Side-chain replacements in a nanobody directed at a cyanobacterial diphosphokinase

The binder covers a surface of helices, strand residues and loops, drawn mostly from the C-terminal part of the target, where nonpolar side chains lie among charged ones. The target is a cyanobacterial 2-amino-4-hydroxy-6-hydroxymethyldihydropteridine diphosphokinase, an enzyme of folate biosynthesis, and the binder is a nanobody (VHH). All structures and binding outcomes here come from calculation, and none has been measured.

Target sequence: MNKIQCAIALGSNLGNSLNILEKTIQIFNQLSEVHLKSYSHWYKNIPFGPPQPNYLNGCAILETYLVPDKLLETLLKIERQWGRVHQERWGPRTLDLDLLLYGDLILKTDTLQIPHPRMIQRGFVLIPLAEISPDWVHPLSKKKIVQLLDEVDCSGVSLYQPN

Starting nanobody sequence: QVQLQESGGGLVQPGGSLRLSCAASGSIFNILRNGWYRQAPGKQRELVAAIMSGGNIYYADSVKGRFTISRDNAKNTVYLQMNSLKPEDTAVYYCTAIPLEEIRLYWGQGTQVTVSS

In silico complex, binder last:
């Protein structure tokens, strides 16, 4: 089996979001099934929906032998470690992990879409992804991530500066 | 906030070389991307090269192998070395930057590059 590069979006807006995200990066480094290649700065993002805390968002590049379904299972397992607060359908999230890209694969199943169907509309995804992988070709649009960044609305997204 | 000033444009023969410089001033700490666009007469703007904060580099296919982007962080200056120039490279070249603290594309005024015999 060949190693495949994949791109993961990370987000958190409940609890100590910076600590949650940094520990998630540490988990990626500790797993035998994936190899962390790089990750972005963290960015503040103003969420749409009910009033709630701002998100911290970022992206990571992993290499893996896992097939997409097994990679998704791994991501979901990590999300569950932080628990989900069942208050509102669209409320705050302790940790969100999204599979954005898996090499140049195009896949649509009942449980998984690759490329992520909304990634090219999201400044809070494209900004951190362009930071770490500007020339990755999005397989549906045929555009590089850095080109997609110039086409998306980035309002409400800014660098997170810890005190 | 961020101000960008290009230099090094001019007239050059096919096969020649030019080096563009872009000096940045103002609130220039923590830059996500430095880049170069070009716009030829009657054409859309084209992102030619970009260098990201972590050192990752993008080149348009039309210039790959001929152009090199580099950054001198001590001088807050970005360079575009243009070798093996062709008439098709004739354009106004714009330096650009995206600060990390404000995700917004800043533009220089542009510098003309003309490749003709």
């Amino acid at each position: 089996m060949n190693k495949i590069q994949c791109a993961i979006a990370l987000g958190s807006n409940l609890g100590n979001s910076l600590n949650i995200l940094e520990k998630t990066i540490q988990i990626f480094n500790q797993l035998s099934e994936v190899h962390l290649k790089s990750y972005s700065h963290w960015y503040k993002n103003i969420p749409f929906g009910p009033p709630q805390p701002n998100y911290l968002n970022g992206c990571a590049i992993l290499e893996t032998y896992l097939v997409p379904d097994k990679l998704l299972e791994t991501l979901l397992k990590i999300e569950r470690q932080w628990g989900r607060v069942h208050q509102e359908r669209w409320g705050p999230r302790t940790l969100d992990l999204d599979l954005l890209l898996y090499g140049d694969l195009i896949l649509k199943t009942d449980t998984l879409q690759i490329p992520h169907p909304r990634m090219i509309q999201r400044g809070f995804v494209l900004i951190p992804l362009a930071e770490i992988s500007p020339d990755w070709v999005h397989p549906l649009s045929k555009k590089k991530i850095v080109q997609l960044l110039d086409e998306v609305d980035c309002s409400g997204v800014s660098l997170y500066q810890p005190n | 906030q961020v101000q960008l000033q290009e230099s090094g444009g001019g007239l050059v023969q096919p096969g020649g070389s030019l080096r563009l410089s872009c000096a940045a001033s103002g609130s220039i700490f923590n830059i996500l991307r430095n880049g170069w666009y070009r716009q030829a007469p009657g054409k859309q703007r084209e992102l030619v090269a970009a260098i990201m904060s972590g050192g990752n580099i993008y080149y348009a296919d039309s210039v790959k192998g001929r152009f090199t982007i580099s950054r001198d962080n001590a001088k807050n200056t970005v360079y575009l070395q243009m070798n093996s120039l062709k008439p098709e490279d004739t354009a106004v070249y714009y330096c650009t930057a995206i600060p990390l603290e404000e995700i917004r594309l800043y533009w220089g005024q542009g510098t003309q590059v003309t490749v003709s015999s």

Residues are numbered sequentially along each chain, not by an antibody convention. In the starting model, the binder's CDR2 lies over target A130, E131 and P134, while CDR3 reaches target I127 and the strand containing L159. R33 of CDR1 and framework Y37 both engage target D150. Each trial is compared with the parent sequence, meaning the best design up to that point, and all replacements are in the binder.

Trial 1. A50->R and N56->V, made together in CDR2, leave predicted binding much weaker. In the parent, A50 sits at the edge of contact with target V146, while N56 hydrogen-bonds to the backbone of target I132 and rests against P134. The variant has no reliable modelled pose, so its contacts are unknown. Arginine may be too large for the space beside V146, and a valine side chain cannot form a hydrogen bond, but the two effects cannot be separated. Neither replacement is kept.

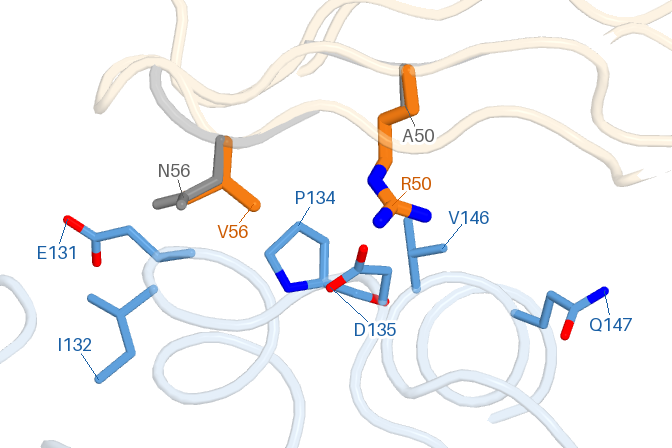
A50->R and N56->V overlaid on the parent's pose near target I132, P134 and V146, with old side chains in gray, new ones in orange and target residues in blue. In every panel, a dashed line is a polar contact in that particular model; some don't hold up in repeat predictions, and the text doesn't count them.

Trial 2. With S53->I in CDR2, predicted affinity rises sharply. The serine only grazes target H41 and E131, whereas isoleucine packs against both, and binder N56 gains a hydrogen bond to the E131 backbone. Even polar residues offer surfaces for packing, here a histidine ring and the methylene groups of a glutamate, and the larger side chain probably fills space that serine leaves open. This variant becomes the parent sequence.

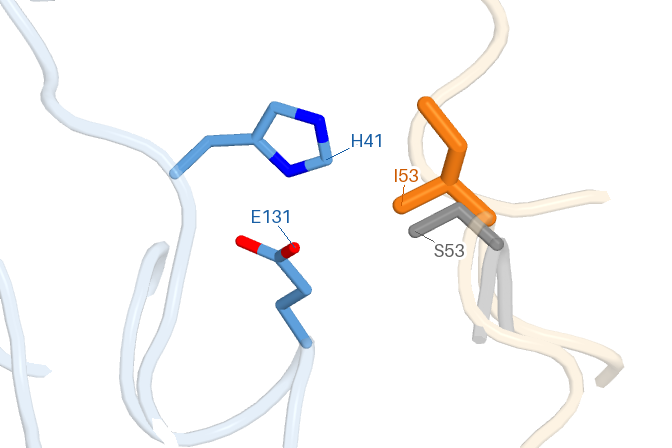
S53->I beside target H41 and E131.

Trial 3. I103->M in CDR3 leaves computed binding about where it was. Isoleucine contacts target Y43, I127 and C154, and the longer methionine keeps these while reaching V157 and S158. Binder L32 shifts from target E131 to I127, and binder I98 settles against L149. However, binder L100 loses both its packing on Y43 and its backbone hydrogen bond with target L159. The gains and losses may cancel, and I103 stays.

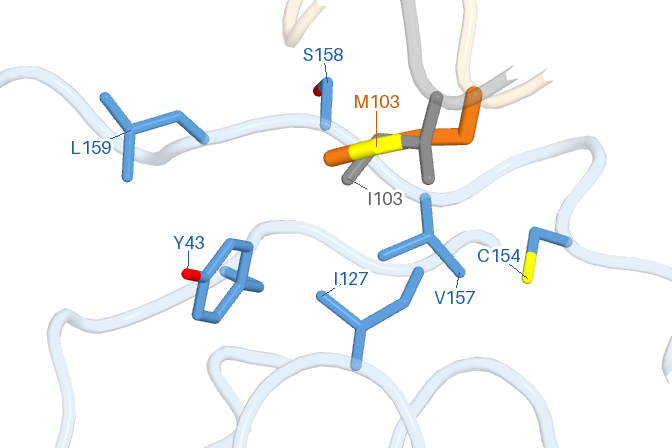
I103->M among target Y43, I127, C154, V157 and S158.

Trial 4. R33->P in CDR1 is strongly disfavored by the calculation. The arginine lies against target V146 and forms a salt bridge with D150, and the proline variant cannot be placed on the target with confidence. Proline has no charge to pair with D150, and its ring restricts the backbone, so loss of the salt bridge, distortion of the loop or both could be responsible. R33 is retained.

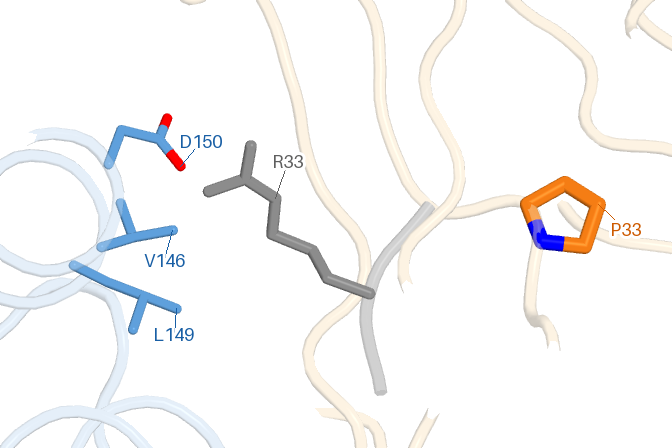
R33->P overlaid on the parent's pose near target V146, L149 and D150.

Trial 5. When I98->D is made in CDR3, computed binding goes down steeply. The isoleucine makes only marginal contact with target L149 and D150, and no dependable complex emerges for the aspartate variant. A carboxylate here would lie near both a leucine and another carboxylate, which plausibly brings a cost in lost hydration as well as charge repulsion. A position can thus be sensitive even when its contacts are faint. The parent sequence is unchanged.

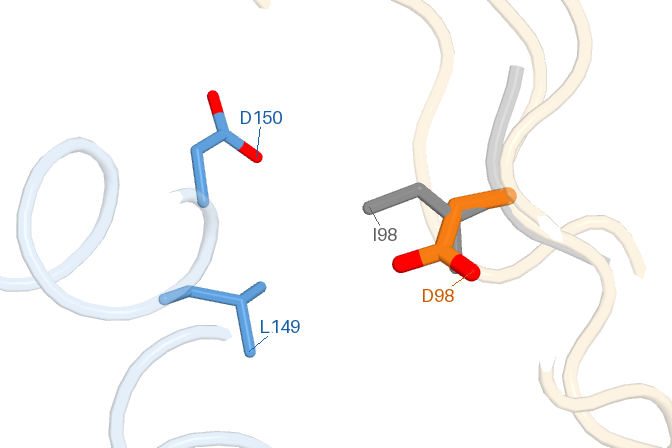
I98->D overlaid on the parent's pose beside target L149 and D150.

Trial 6. Predicted affinity falls a long way with Y58->R in CDR2. The tyrosine spreads across target D135, K144 and V146, while the position of the arginine variant on the target is uncertain. Arginine could in principle pair with D135, but it also brings positive charge toward K144, which already has binder K64 nearby. That charge and the loss of a broad aromatic face are likely contributors. The replacement is discarded.

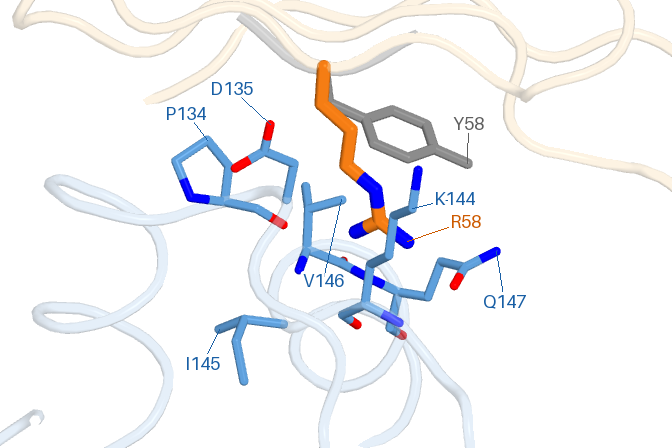
Y58->R overlaid on the parent's pose near target D135, K144 and V146.

Trial 7. L100->V in CDR3 makes predicted binding stronger. Leucine packs against target Y43 and L159, and valine gives up Y43 while keeping both the packing and the backbone hydrogen bond with L159. Elsewhere, binder L32 moves from target E131 to Y43, I53 reaches L159 and I103 meets V157, while the R33 contact with V146 and the M52 contact with A130 lapse. Valine suits an extended backbone and takes less room, which may let neighboring residues settle better, although the mixed changes identify no single cause. V100 is carried forward.

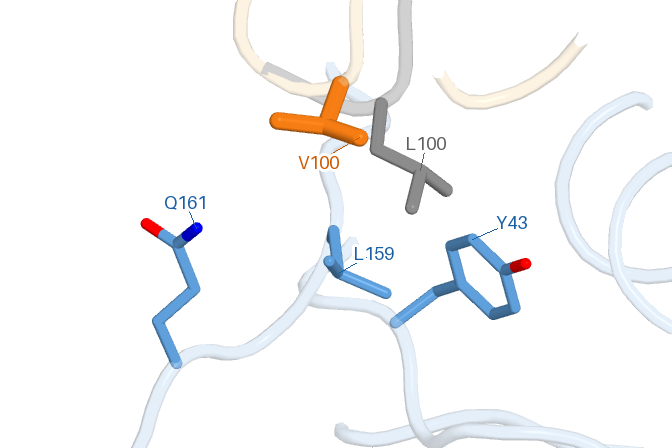
L100->V with target Y43, L159 and Q161.

Trial 8. The calculation favors M52->F in CDR2. Methionine contacts target E131 and P134, and phenylalanine extends this to A130 and V146, although binder I53 loses its packing on E131 and L159. A flat, rigid ring seems well matched to this largely nonpolar patch formed by alanine, proline and valine. F52 joins I53 and V100 in the parent sequence.

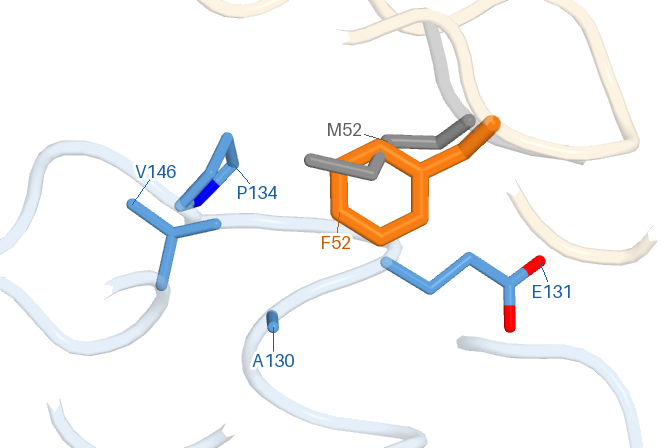
M52->F against target A130, E131, P134 and V146.

Trial 9. I103->M, now in the parent containing F52 and V100, produces no clear change in predicted affinity. Isoleucine in this background already touches target I127, C154, V157 and S158, and methionine adds Y43. Taken with trial 3, this suggests that the site accepts either hydrophobic side chain and gains little from extra reach. Isoleucine remains.

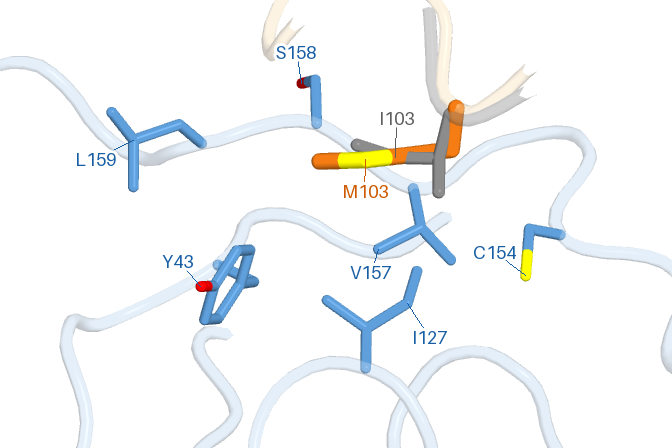
I103->M surrounded by target Y43, I127, C154, V157 and S158.

Trial 10. After F52->Y in CDR2, predicted binding is far weaker. Tyrosine keeps the phenylalanine's contacts with target A130 and E131 but loses P134 and V146. The residues differ only by a hydroxyl group, so the likely explanation is that the patch has no room or no hydrogen-bonding partner for it, and the ring is displaced. The parent keeps F52.

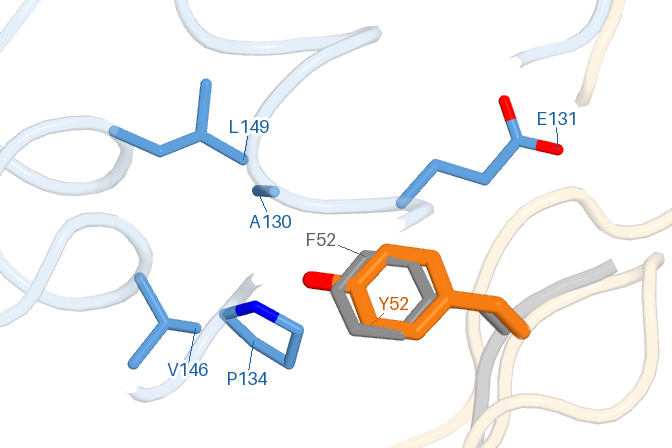
F52->Y near target A130, E131, P134 and V146.

Trial 11. Computed binding goes down with L105->F in CDR3. Leucine just brushes target D150, whereas phenylalanine packs against it, and binder I53 regains contact with target E131. These added contacts do not explain the decline. One possibility is that a bulky ring is a poor neighbor for a carboxylate engaged in polar interactions. The replacement is not adopted.

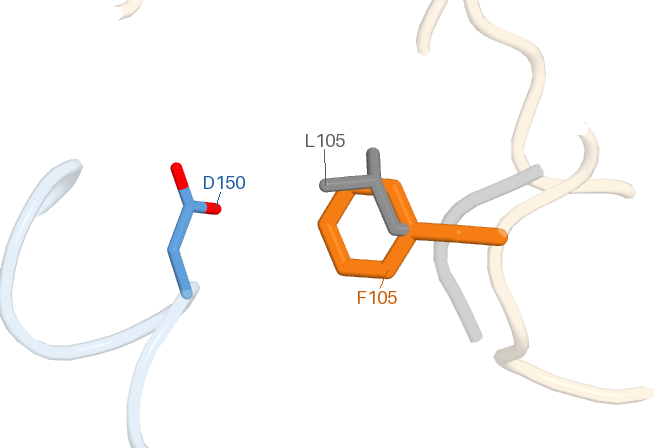
L105->F next to target D150.

Trial 12. L32->F in CDR1 and G54->N in CDR2 are introduced together, and predicted affinity rises. Binder L32 packs against target Y43 alone, while F32 also reaches the nonpolar side chains of I127 and L149. G54 scarcely meets target H41, whereas N54 rests on E131 and hydrogen-bonds to its backbone. Binder I53 recovers its E131 contact, and I103 loses S158. Both the wider hydrophobic packing and the new hydrogen bond could help, and this trial cannot divide the credit. Both replacements enter the parent sequence.

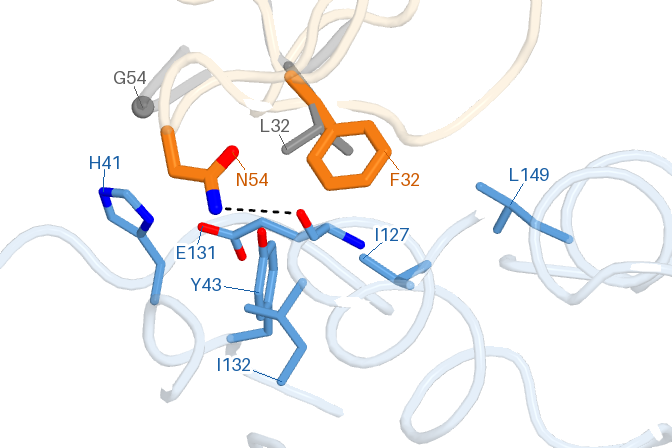
L32->F and G54->N with target H41, Y43, I127, E131 and L149.

Trial 13. F32->M in CDR1 combined with F52->I in CDR2 is heavily disfavored by the calculation. Methionine only skims target Y43 and I127 and no longer reaches L149. Isoleucine holds target E131 and P134 but loses A130, a contact that F52 still makes in this parent. Binder I103 regains S158. Both new residues are hydrophobic, which suggests that size and shape matter beyond hydrophobicity, though the loss cannot be assigned to either position alone. Both phenylalanines stay.

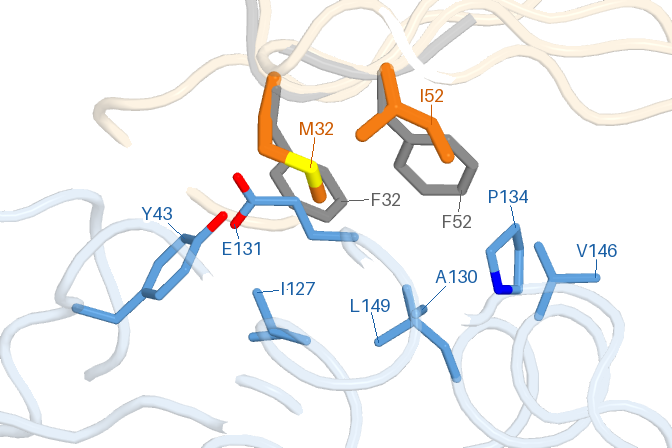
F32->M and F52->I near target Y43, I127, A130, E131, P134 and L149.

Trial 14. With E101->D in CDR3, computed binding is essentially unchanged. Glutamate and aspartate each make only glancing contact with target S158. Shortening a peripheral side chain while preserving its charge appears to matter little, and E101 is left in place.

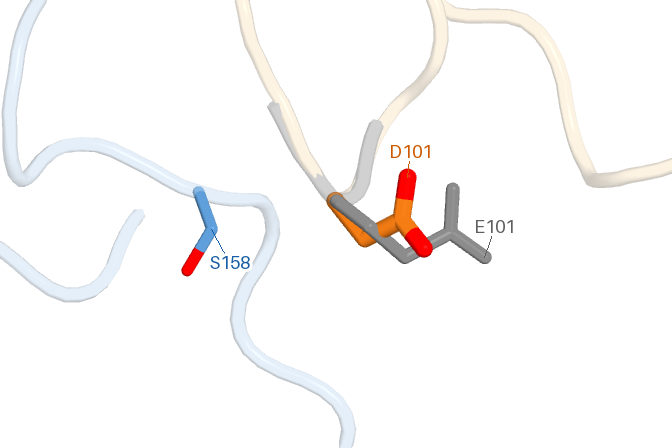
E101->D beside target S158.

Trial 15. I103->E in CDR3 sends predicted affinity down markedly. Glutamate retains the isoleucine's contacts with target I127 and C154 and adds V157. Binder F32 gains target E131, I53 loses H41, and K64 is no longer close to the like-charged target K144. Since the local contacts persist, their chemistry is the probable difficulty: a site that accepts isoleucine and methionine offers a carboxylate little in return for the water it sheds. The variant is set aside.

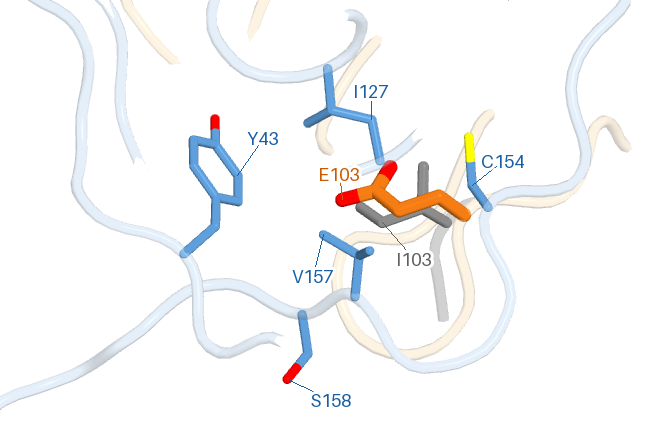
I103->E among target I127, C154 and V157.

Trial 16. N54->F in CDR2 gives weaker predicted binding. Phenylalanine packs against target H41, E131 and L159 but cannot make the asparagine's hydrogen bond to the E131 backbone. Binder I53 also loses its packing on H41 and E131, and F32 loses L149. The ring appears to take over surface that I53 already covers, at the price of a polar interaction. N54 is retained.

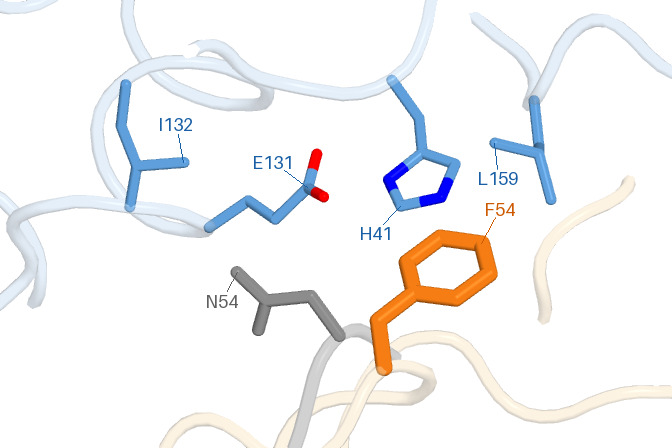
N54->F near target H41, E131 and L159.

The best design overall is the one from trial 12, which carries L32->F, M52->F, S53->I, G54->N and L100->V. Its predicted binding is much stronger than that of the starting nanobody, and its interface is modelled with confidence.

Final nanobody sequence: QVQLQESGGGLVQPGGSLRLSCAASGSIFNIFRNGWYRQAPGKQRELVAAIFINGNIYYADSVKGRFTISRDNAKNTVYLQMNSLKPEDTAVYYCTAIPVEEIRLYWGQGTQVTVSS

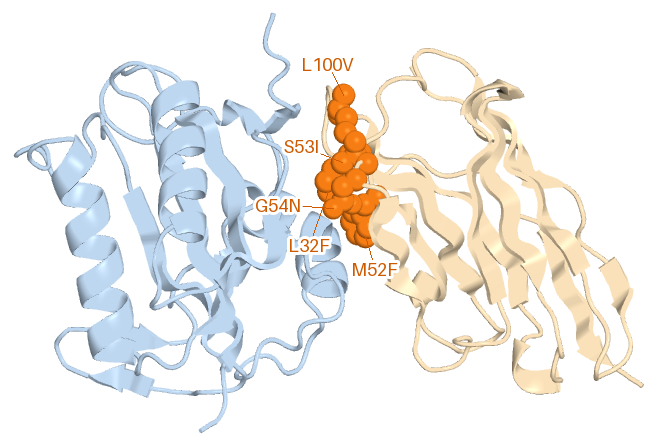
The final complex, with the target in pale blue, the binder in pale orange and the side chains that differ from the start as orange spheres.

On this target, the predictions favor closely fitted hydrophobic side chains bordered by specific polar contacts. In the binder's CDR2, they favor phenylalanine at 52 over target A130, E131 and P134, and isoleucine at 53 against H41 and E131. Asparagines at 54 and 56 hydrogen-bond to the target's E131 backbone, and Y58 covers P134, D135, K144 and V146. In CDR1, F32 spans target Y43, I127 and L149, although its benefit is seen only together with N54. R33 supplies a salt bridge to target D150, supported by a hydrogen bond from framework Y37. In CDR3, the calculations prefer valine to leucine at 100, where the backbone pairs with target L159, and accept isoleucine or methionine at 103 against I127 and C154.

The predictions disfavor acidic residues at binder positions 98 and 103, proline at 33, arginine at 58, tyrosine at 52 and phenylalanine at 54 or 105. They also disfavor R50 with V56 and M32 with I52, each examined only as a pair. Added contacts alone do not reliably raise computed affinity, and the favored side chains appear to be those that match the local shape and polarity of the target.